Mutating a nanobody against an HTH cro/C1-type domain protein

The target is an HTH cro/C1-type domain-containing protein from Flavobacteriales.

Target sequence: MFTQEEIKGFKDELPLKGIQMIKSRTGISRPTIYKFLEGEEIRLHLAEKIWKEGWLIIQEMKEKRAELKRHAEEVLNKEY

Starting nanobody, numbered sequentially along the chain: QVQLVESGGGLVRTGGSLRLSCAASGSGVNTKIVKWYRQAPGLQREWIATILGPGATIYASSVEGRFTGSRENEETVYLYLNNLEPEDTAVYYCEVWSDSDETFYWGQGTQVTVSS

In silico complex, binder last:
Amino acid sequence: MFTQEEIKGFKDELPLKGIQMIKSRTGISRPTIYKFLEGEEIRLHLAEKIWKEGWLIIQEMKEKRAELKRHAEEVLNKEY
Amino acid sequence: QVQLVESGGGLVRTGGSLRLSCAASGSGVNTKIVKWYRQAPGLQREWIATILGPGATIYASSVEGRFTGSRENEETVYLYLNNLEPEDTAVYYCEVWSDSDETFYWGQGTQVTVSS
């Protein structure tokens, strides 16, 4: 069972294409993913997959953002 | 300013258990995802667990079934190390995100030593 506050935090962290990425990685339908995000009950096994994969996506995007920021700083420093 | 401290390490015998703590605070600290790594002498840093929000933790195969992550609160996360083996000897680090700095931080680490 996930609280409304937990689901809100999850939604706030997901990137723009997050729902499509969850669908692609899990095979779970968009309607089921939307039900989860709205706090509606879905089968527990599906909810756990959406939750786990969504947080993995969030982690990956943060790692990419940090890497891109570091690389941009290196390029700018060399151009000077 | 991010403050991040790992603790709970020590010397234990093979088969022993330890509880590691990751305490993180400061402006922009985001503990919704906390990662645990370890580094043994002369080796590369190894990812061992990711604690994903409330209710989910993902483990490296080398520690799955023996290590358990949990969240105490918004500032503190635990990693329970069970059935420890000499190969688990390492400095253990946690890693957290800063929304303000848009980068990851980790602490000084906590030493775990497993004797035969």

Every structure and every change in binding described here comes from computation, not from measurement.

The first candidate puts isoleucine in place of Thr31, proline in place of Leu52, valine in place of Ile58 and glutamate in place of Thr103 in the binder, and is predicted to bind more poorly than its parent, the starting design. The parent's Leu52, in CDR2, rests against target Trp55, while the other three residues make little or no contact. Proline may distort that loop, but the candidate cannot be placed reliably on the target.

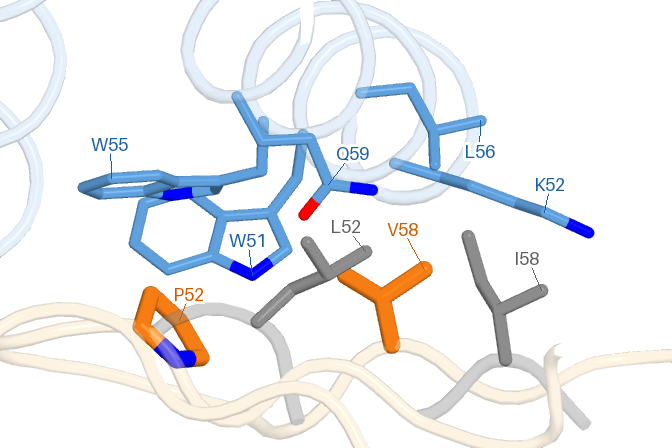
Proline in place of Leu52 and valine in place of Ile58, with old side chains gray, new ones orange, and target residues such as Trp55 and Leu56 blue. Here and below, any dashes link polar atoms that lie close in one sampled model; some don't hold up in repeat predictions, and the text doesn't count them.

If the binder takes on methionine in place of Leu52, glutamate in place of Asp101 and histidine in place of Phe104, its predicted engagement with the target is impaired. In the parent's CDR3, Phe104 lies against target Lys62, Glu63 and Ala66. The smaller, more polar histidine may cover that helix less well, though no dependable complex shows it.

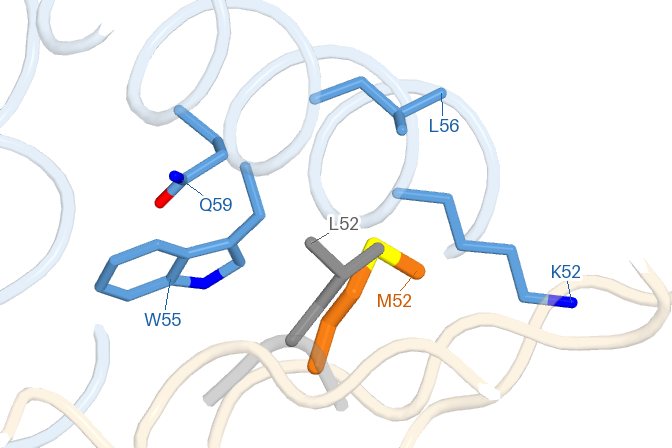
Methionine in place of Leu52, near target Lys52, Trp55 and Leu56.

With arginine in place of Asn30, glutamate in place of Lys32, leucine in place of Ile33 and tryptophan in place of Ile58, computed binding deteriorates. In the parent's CDR1, Asn30 hydrogen-bonds to target Glu13 and Lys32 forms a salt bridge with it. The new contacts are uncertain, but reversing the charge at position 32 could turn attraction into repulsion.

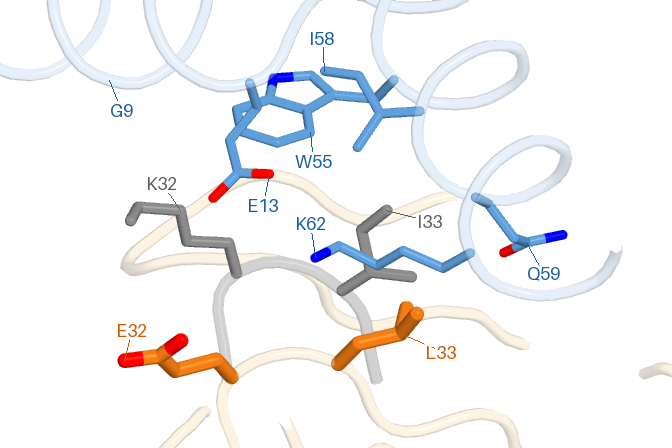
Leucine in place of Ile33 and glutamate in place of Lys32, near target Glu13 and Trp55.

Glutamine in place of Asp101, with leucine in place of Thr103, is expected to lower affinity. The parent's Asp101 makes a backbone hydrogen bond with target Lys69, and Thr103 only grazes target Ala66. These contacts do not explain the loss, and the candidate's placement is unresolved.

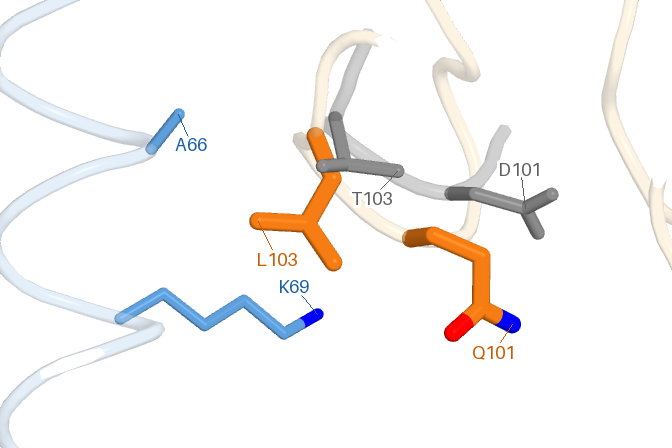
Leucine in place of Thr103 and glutamine in place of Asp101, near target Ala66 and Lys69.

Alanine in place of Pro54 and glutamate in place of Asp101 give a binder predicted to be on par with the parent. Pro54 contacts target Glu6 and Trp51. Ala54 contacts target Phe2 and Trp51, and its backbone hydrogen bond goes to Glu6 instead of Trp51. Glu101 keeps the bond to target Lys69. The exchange looks even, and the starting design remains the parent.

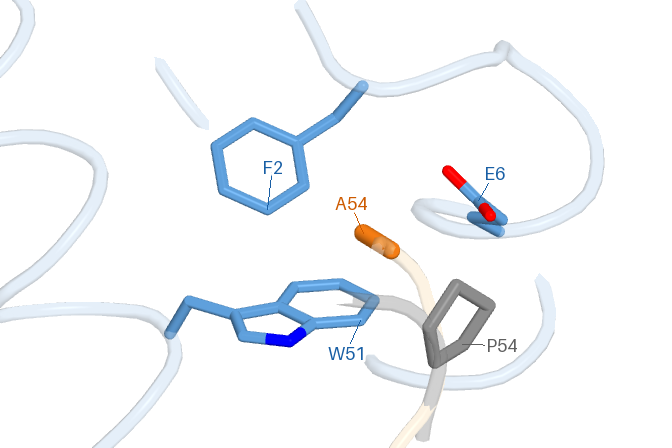
Alanine in place of Pro54, near target Phe2, Glu6 and Trp51.

If the binder takes on asparagine in place of Ile33, tyrosine in place of Thr50 and glutamate in place of Trp97, engagement is expected to suffer. The parent's Ile33 sits against target Trp55, Ile58 and Gln59, and its Trp97 against target Lys62 and Arg65. Polar replacements plausibly give up this packing, although no trustworthy arrangement emerges.

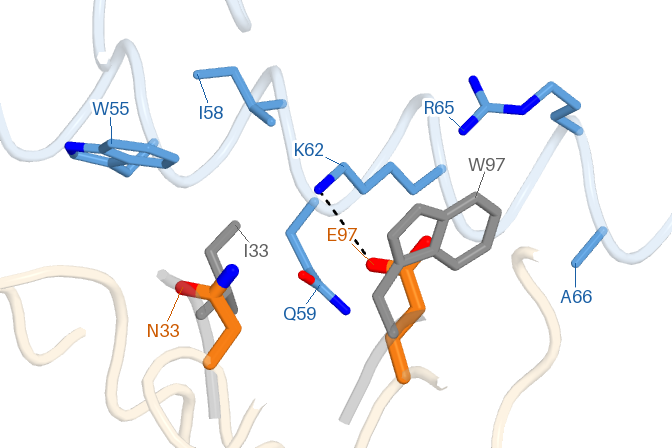
Asparagine in place of Ile33 and glutamate in place of Trp97, near target Trp55, Lys62 and Arg65.

With isoleucine in place of Leu52, valine in place of Ile58, valine in place of Thr103 and tyrosine in place of Phe104, predicted binding improves. Ile52 keeps the contact with target Trp55 and adds target Lys52 and Leu56. Tyr104, which brings a hydroxyl to the ring, hydrogen-bonds to target Gln59 and Glu63, and binder Trp97 now meets those residues too.

The two valines make little or no contact, and CDR1 loses its links to target Glu13. The gains appear to outweigh that loss, though no single mutation is isolated. This candidate becomes the parent.

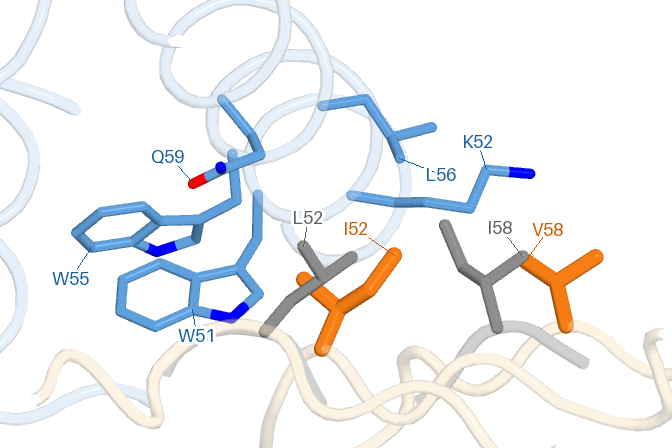
Isoleucine in place of Leu52 and valine in place of Ile58, near target Lys52, Trp55 and Leu56.

Proline in place of Ile52, glutamate in place of Pro54, leucine in place of Gly55 and tyrosine in place of Asp99 are expected to lower affinity sharply. These mutations remove the well-packed Ile52 and the charge that pairs Asp99 with target Lys62. Either loss could matter, but the modelled complex is too uncertain to say.

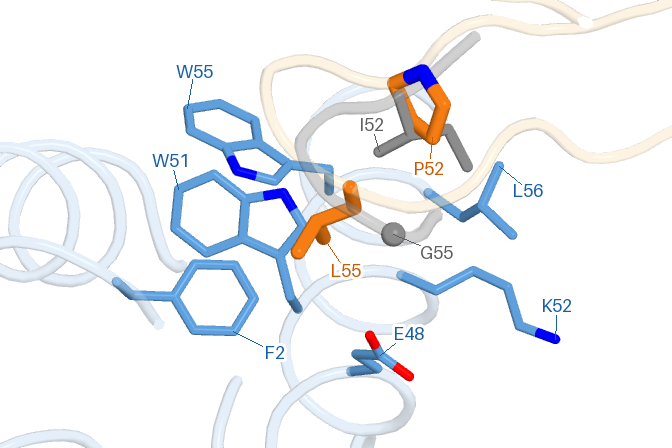
Proline in place of Ile52 and leucine in place of Gly55, overlaid on the parent's pose near target Trp51 and Trp55.

Phenylalanine in place of Ile52, serine in place of Gly55 and valine in place of Ala56 leave predicted binding about level. Phe52 covers the same target residues as isoleucine and adds a backbone hydrogen bond to target Trp51. Position 56 moves from target Lys52 to Phe2, Glu48 and Trp51. The extra contacts bring no clear benefit, and the parent stays.

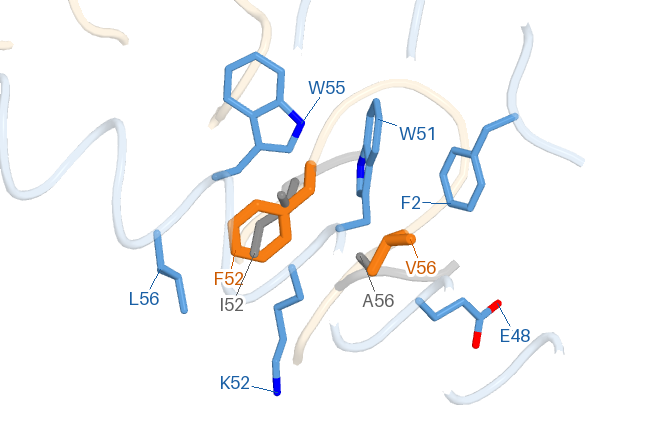
Phenylalanine in place of Ile52 and valine in place of Ala56, near target Phe2, Trp51 and Trp55.

If the binder takes back leucine in place of Ile52 and phenylalanine in place of Tyr104, its computed engagement is severely impaired, and it finds no reliable placement. Val58 and Val103 are still present, so they cannot sustain the earlier gain alone. That points to the branching of Ile52, the hydroxyl of Tyr104, or both.

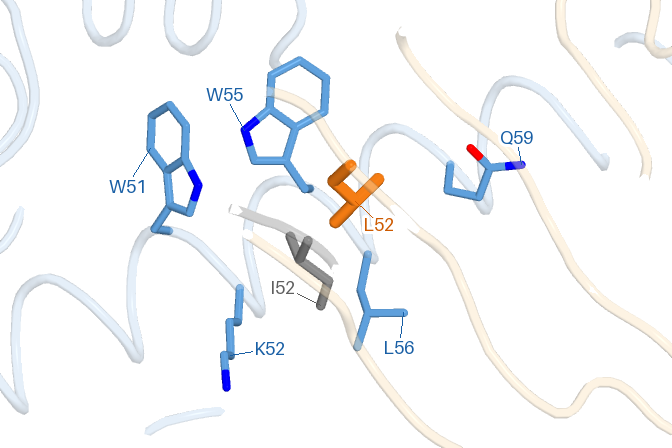
Leucine in place of Ile52, near target Lys52, Trp55 and Leu56.

With histidine in place of Gly53, leucine in place of Pro54 and isoleucine in place of Gly55, modelled binding improves. The two glycines hardly reach the target. His53 now makes a backbone hydrogen bond to target Trp51, Leu54 adds target Glu6 to the contacts with Phe2 and Trp51, and Ile55 spans target Phe2, Glu48, Trp51 and Lys52.

Larger, mostly nonpolar side chains probably bury this aromatic patch more fully, although binder Ala56 loses touch with target Lys52. All three mutations are carried forward.

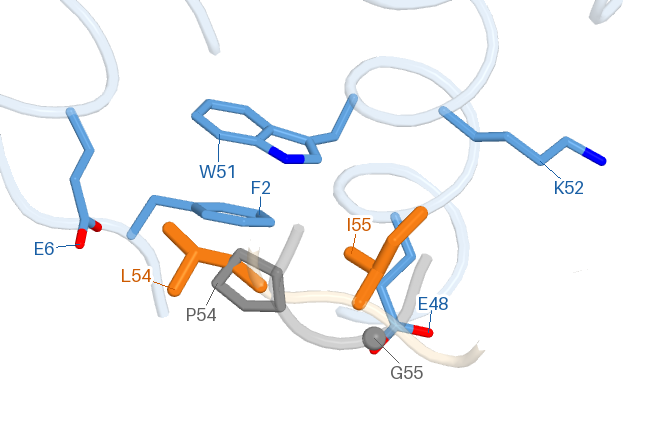
Leucine in place of Pro54 and isoleucine in place of Gly55, near target Phe2, Glu48 and Trp51.

Valine in place of Ile52, proline in place of Val58 and glutamine in place of Tyr104 make for a much poorer binder in the prediction. Its geometry is unresolved. Valine may be too short to span target Lys52, Trp55 and Leu56, proline may disturb the backbone, and glutamine lacks the ring that lies against target Gln59 and Glu63.

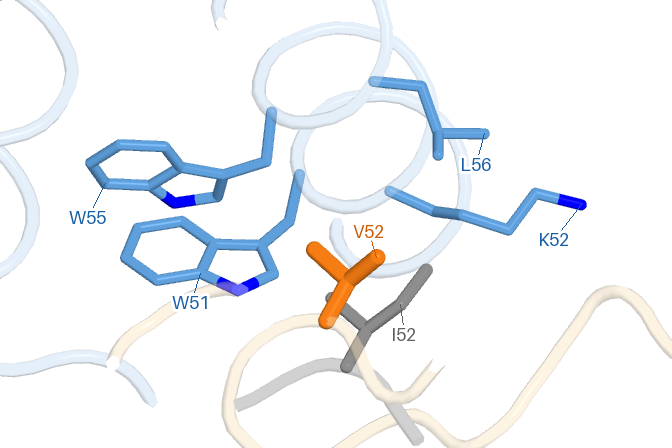
Valine in place of Ile52, near target Lys52, Trp55 and Leu56.

Proline in place of Ala56, with valine in place of Thr57, is expected to raise affinity. Neither old residue holds a steady contact in the parent. Pro56 now leans on target Glu48, while Val57 still has no lasting contact. Proline may also stiffen CDR2 in a useful shape, but the two mutations are not tested apart. Both pass into the new parent.

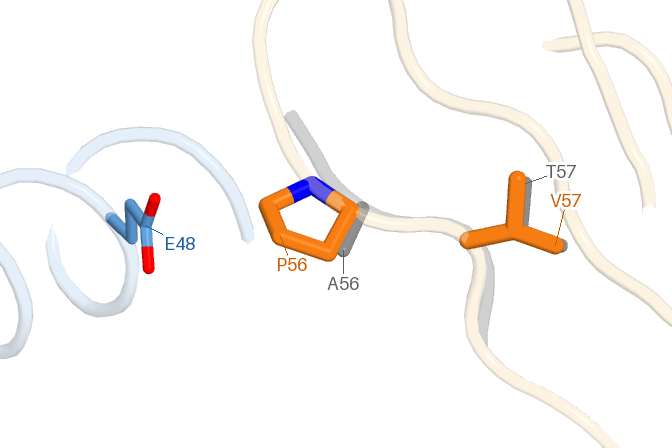
Proline in place of Ala56 and valine in place of Thr57, with target Glu48.

If the binder takes on phenylalanine in place of Ile33 and leucine in place of Ile52, predicted engagement falls steeply. In the parent, both isoleucines press against target Trp55 and Leu56. The replacements are also hydrophobic, which suggests that shape matters here, though there is no convincing model of their contacts.

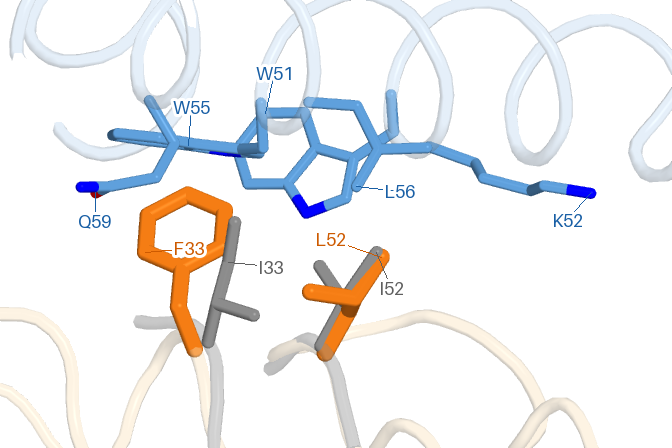
Phenylalanine in place of Ile33 and leucine in place of Ile52, overlaid on the parent's pose near target Trp55 and Leu56.

With tyrosine in place of Asn30, asparagine in place of Ile55, aspartate in place of Val58 and tyrosine in place of Trp97, computed binding deteriorates greatly. The binder shifts, and Tyr30 gains a hydrogen bond to target Glu13. However, Asn55 only brushes the target, Asp58 loses target Lys52, and Tyr97 keeps target Lys62 but not Gln59 or Glu63. Binder Ile33 and Ile52 also leave target Leu56. The new contacts apparently cannot repay so much lost packing.

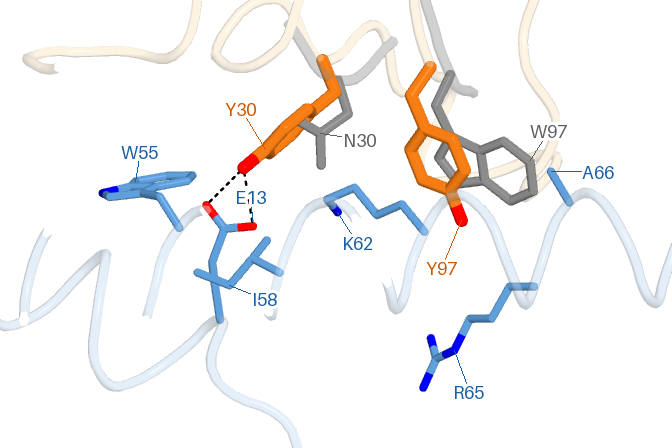
Tyrosine in place of both Trp97 and Asn30, near target Glu13 and Lys62, with the parent overlaid on the new pose.

Glutamine in place of Leu54, with asparagine in place of Asp99, is expected to lower affinity substantially. Glutamine puts a polar group where leucine meets target Phe2 and Trp51, and neutral asparagine cannot form the salt bridge to target Lys62. Both are plausible causes, but the candidate has no well-defined position on the target.

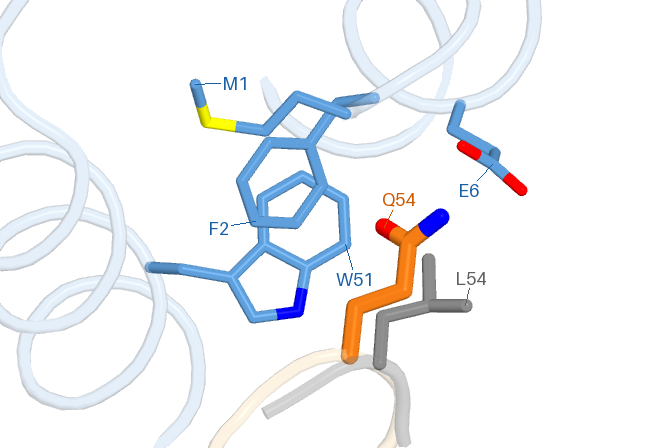
Glutamine in place of Leu54, overlaid on the parent's pose near target Phe2, Glu6 and Trp51.

Aspartate in place of Asn30, phenylalanine in place of Val58, serine in place of Asp99 and valine in place of Tyr104 give a binder predicted to be far poorer than the parent. Contacts at positions 30 and 58 are unchanged. Ser99 loses the salt bridge to target Lys62, and Val104 touches target Glu63 without either of tyrosine's hydrogen bonds. Binder Glu95 also comes close to the like-charged Glu63. Together these polar changes probably account for the decline.

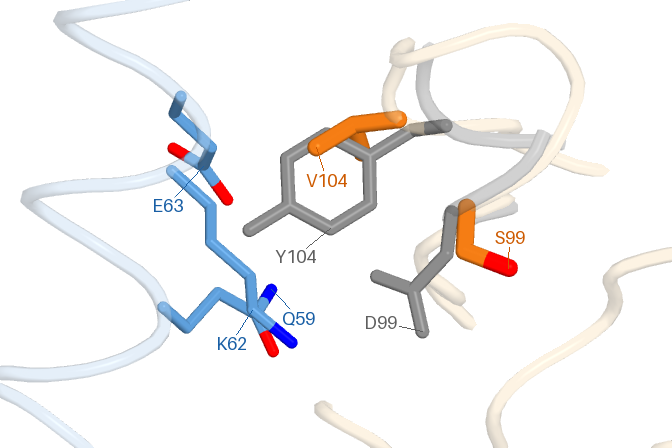
Valine in place of Tyr104 and serine in place of Asp99, near target Gln59, Lys62 and Glu63.

The best design overall carries Ile52, His53, Leu54, Ile55, Pro56, Val57, Val58, Val103 and Tyr104. It is predicted to bind far better than the starting design, with moderate confidence in its modelled interface.

Final sequence: QVQLVESGGGLVRTGGSLRLSCAASGSGVNTKIVKWYRQAPGLQREWIATIIHLIPVVYASSVEGRFTGSRENEETVYLYLNNLEPEDTAVYYCEVWSDSDEVYYWGQGTQVTVSS

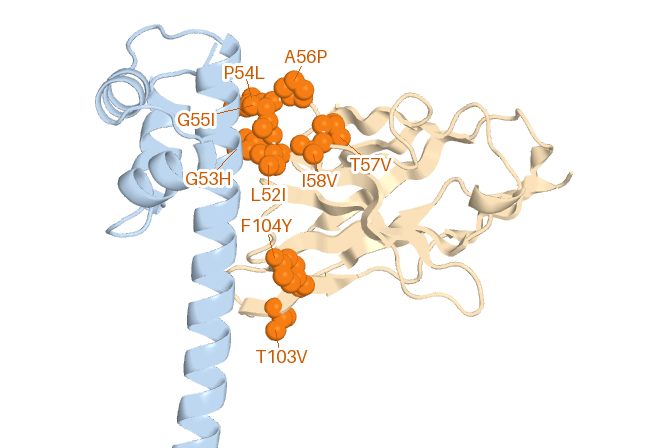
The whole final complex, with the target pale blue, the binder pale orange, and side chains that differ from the start as orange spheres.

The predictions favor nonpolar coverage of two neighboring target patches. Isoleucines at binder positions 33 and 52 cover target Trp55 and Leu56, with phenylalanine tolerated at 52 in one combination. Binder Leu54 and Ile55 cover target Phe2 and Trp51, flanked by His53 and Pro56. Farther along the target helix, they favor binder Trp97 for broad packing, Asp99 to pair with target Lys62, and Tyr104 to hydrogen-bond with target Gln59 and Glu63.

They disfavor candidates with polar residues at binder positions 33, 54 or 55 where a hydrophobic one packs, with leucine, valine or proline replacing Ile52, or without the charge at 99 or the tyrosine at 104. Because the mutations come in groups, each of these single-position preferences remains an inference.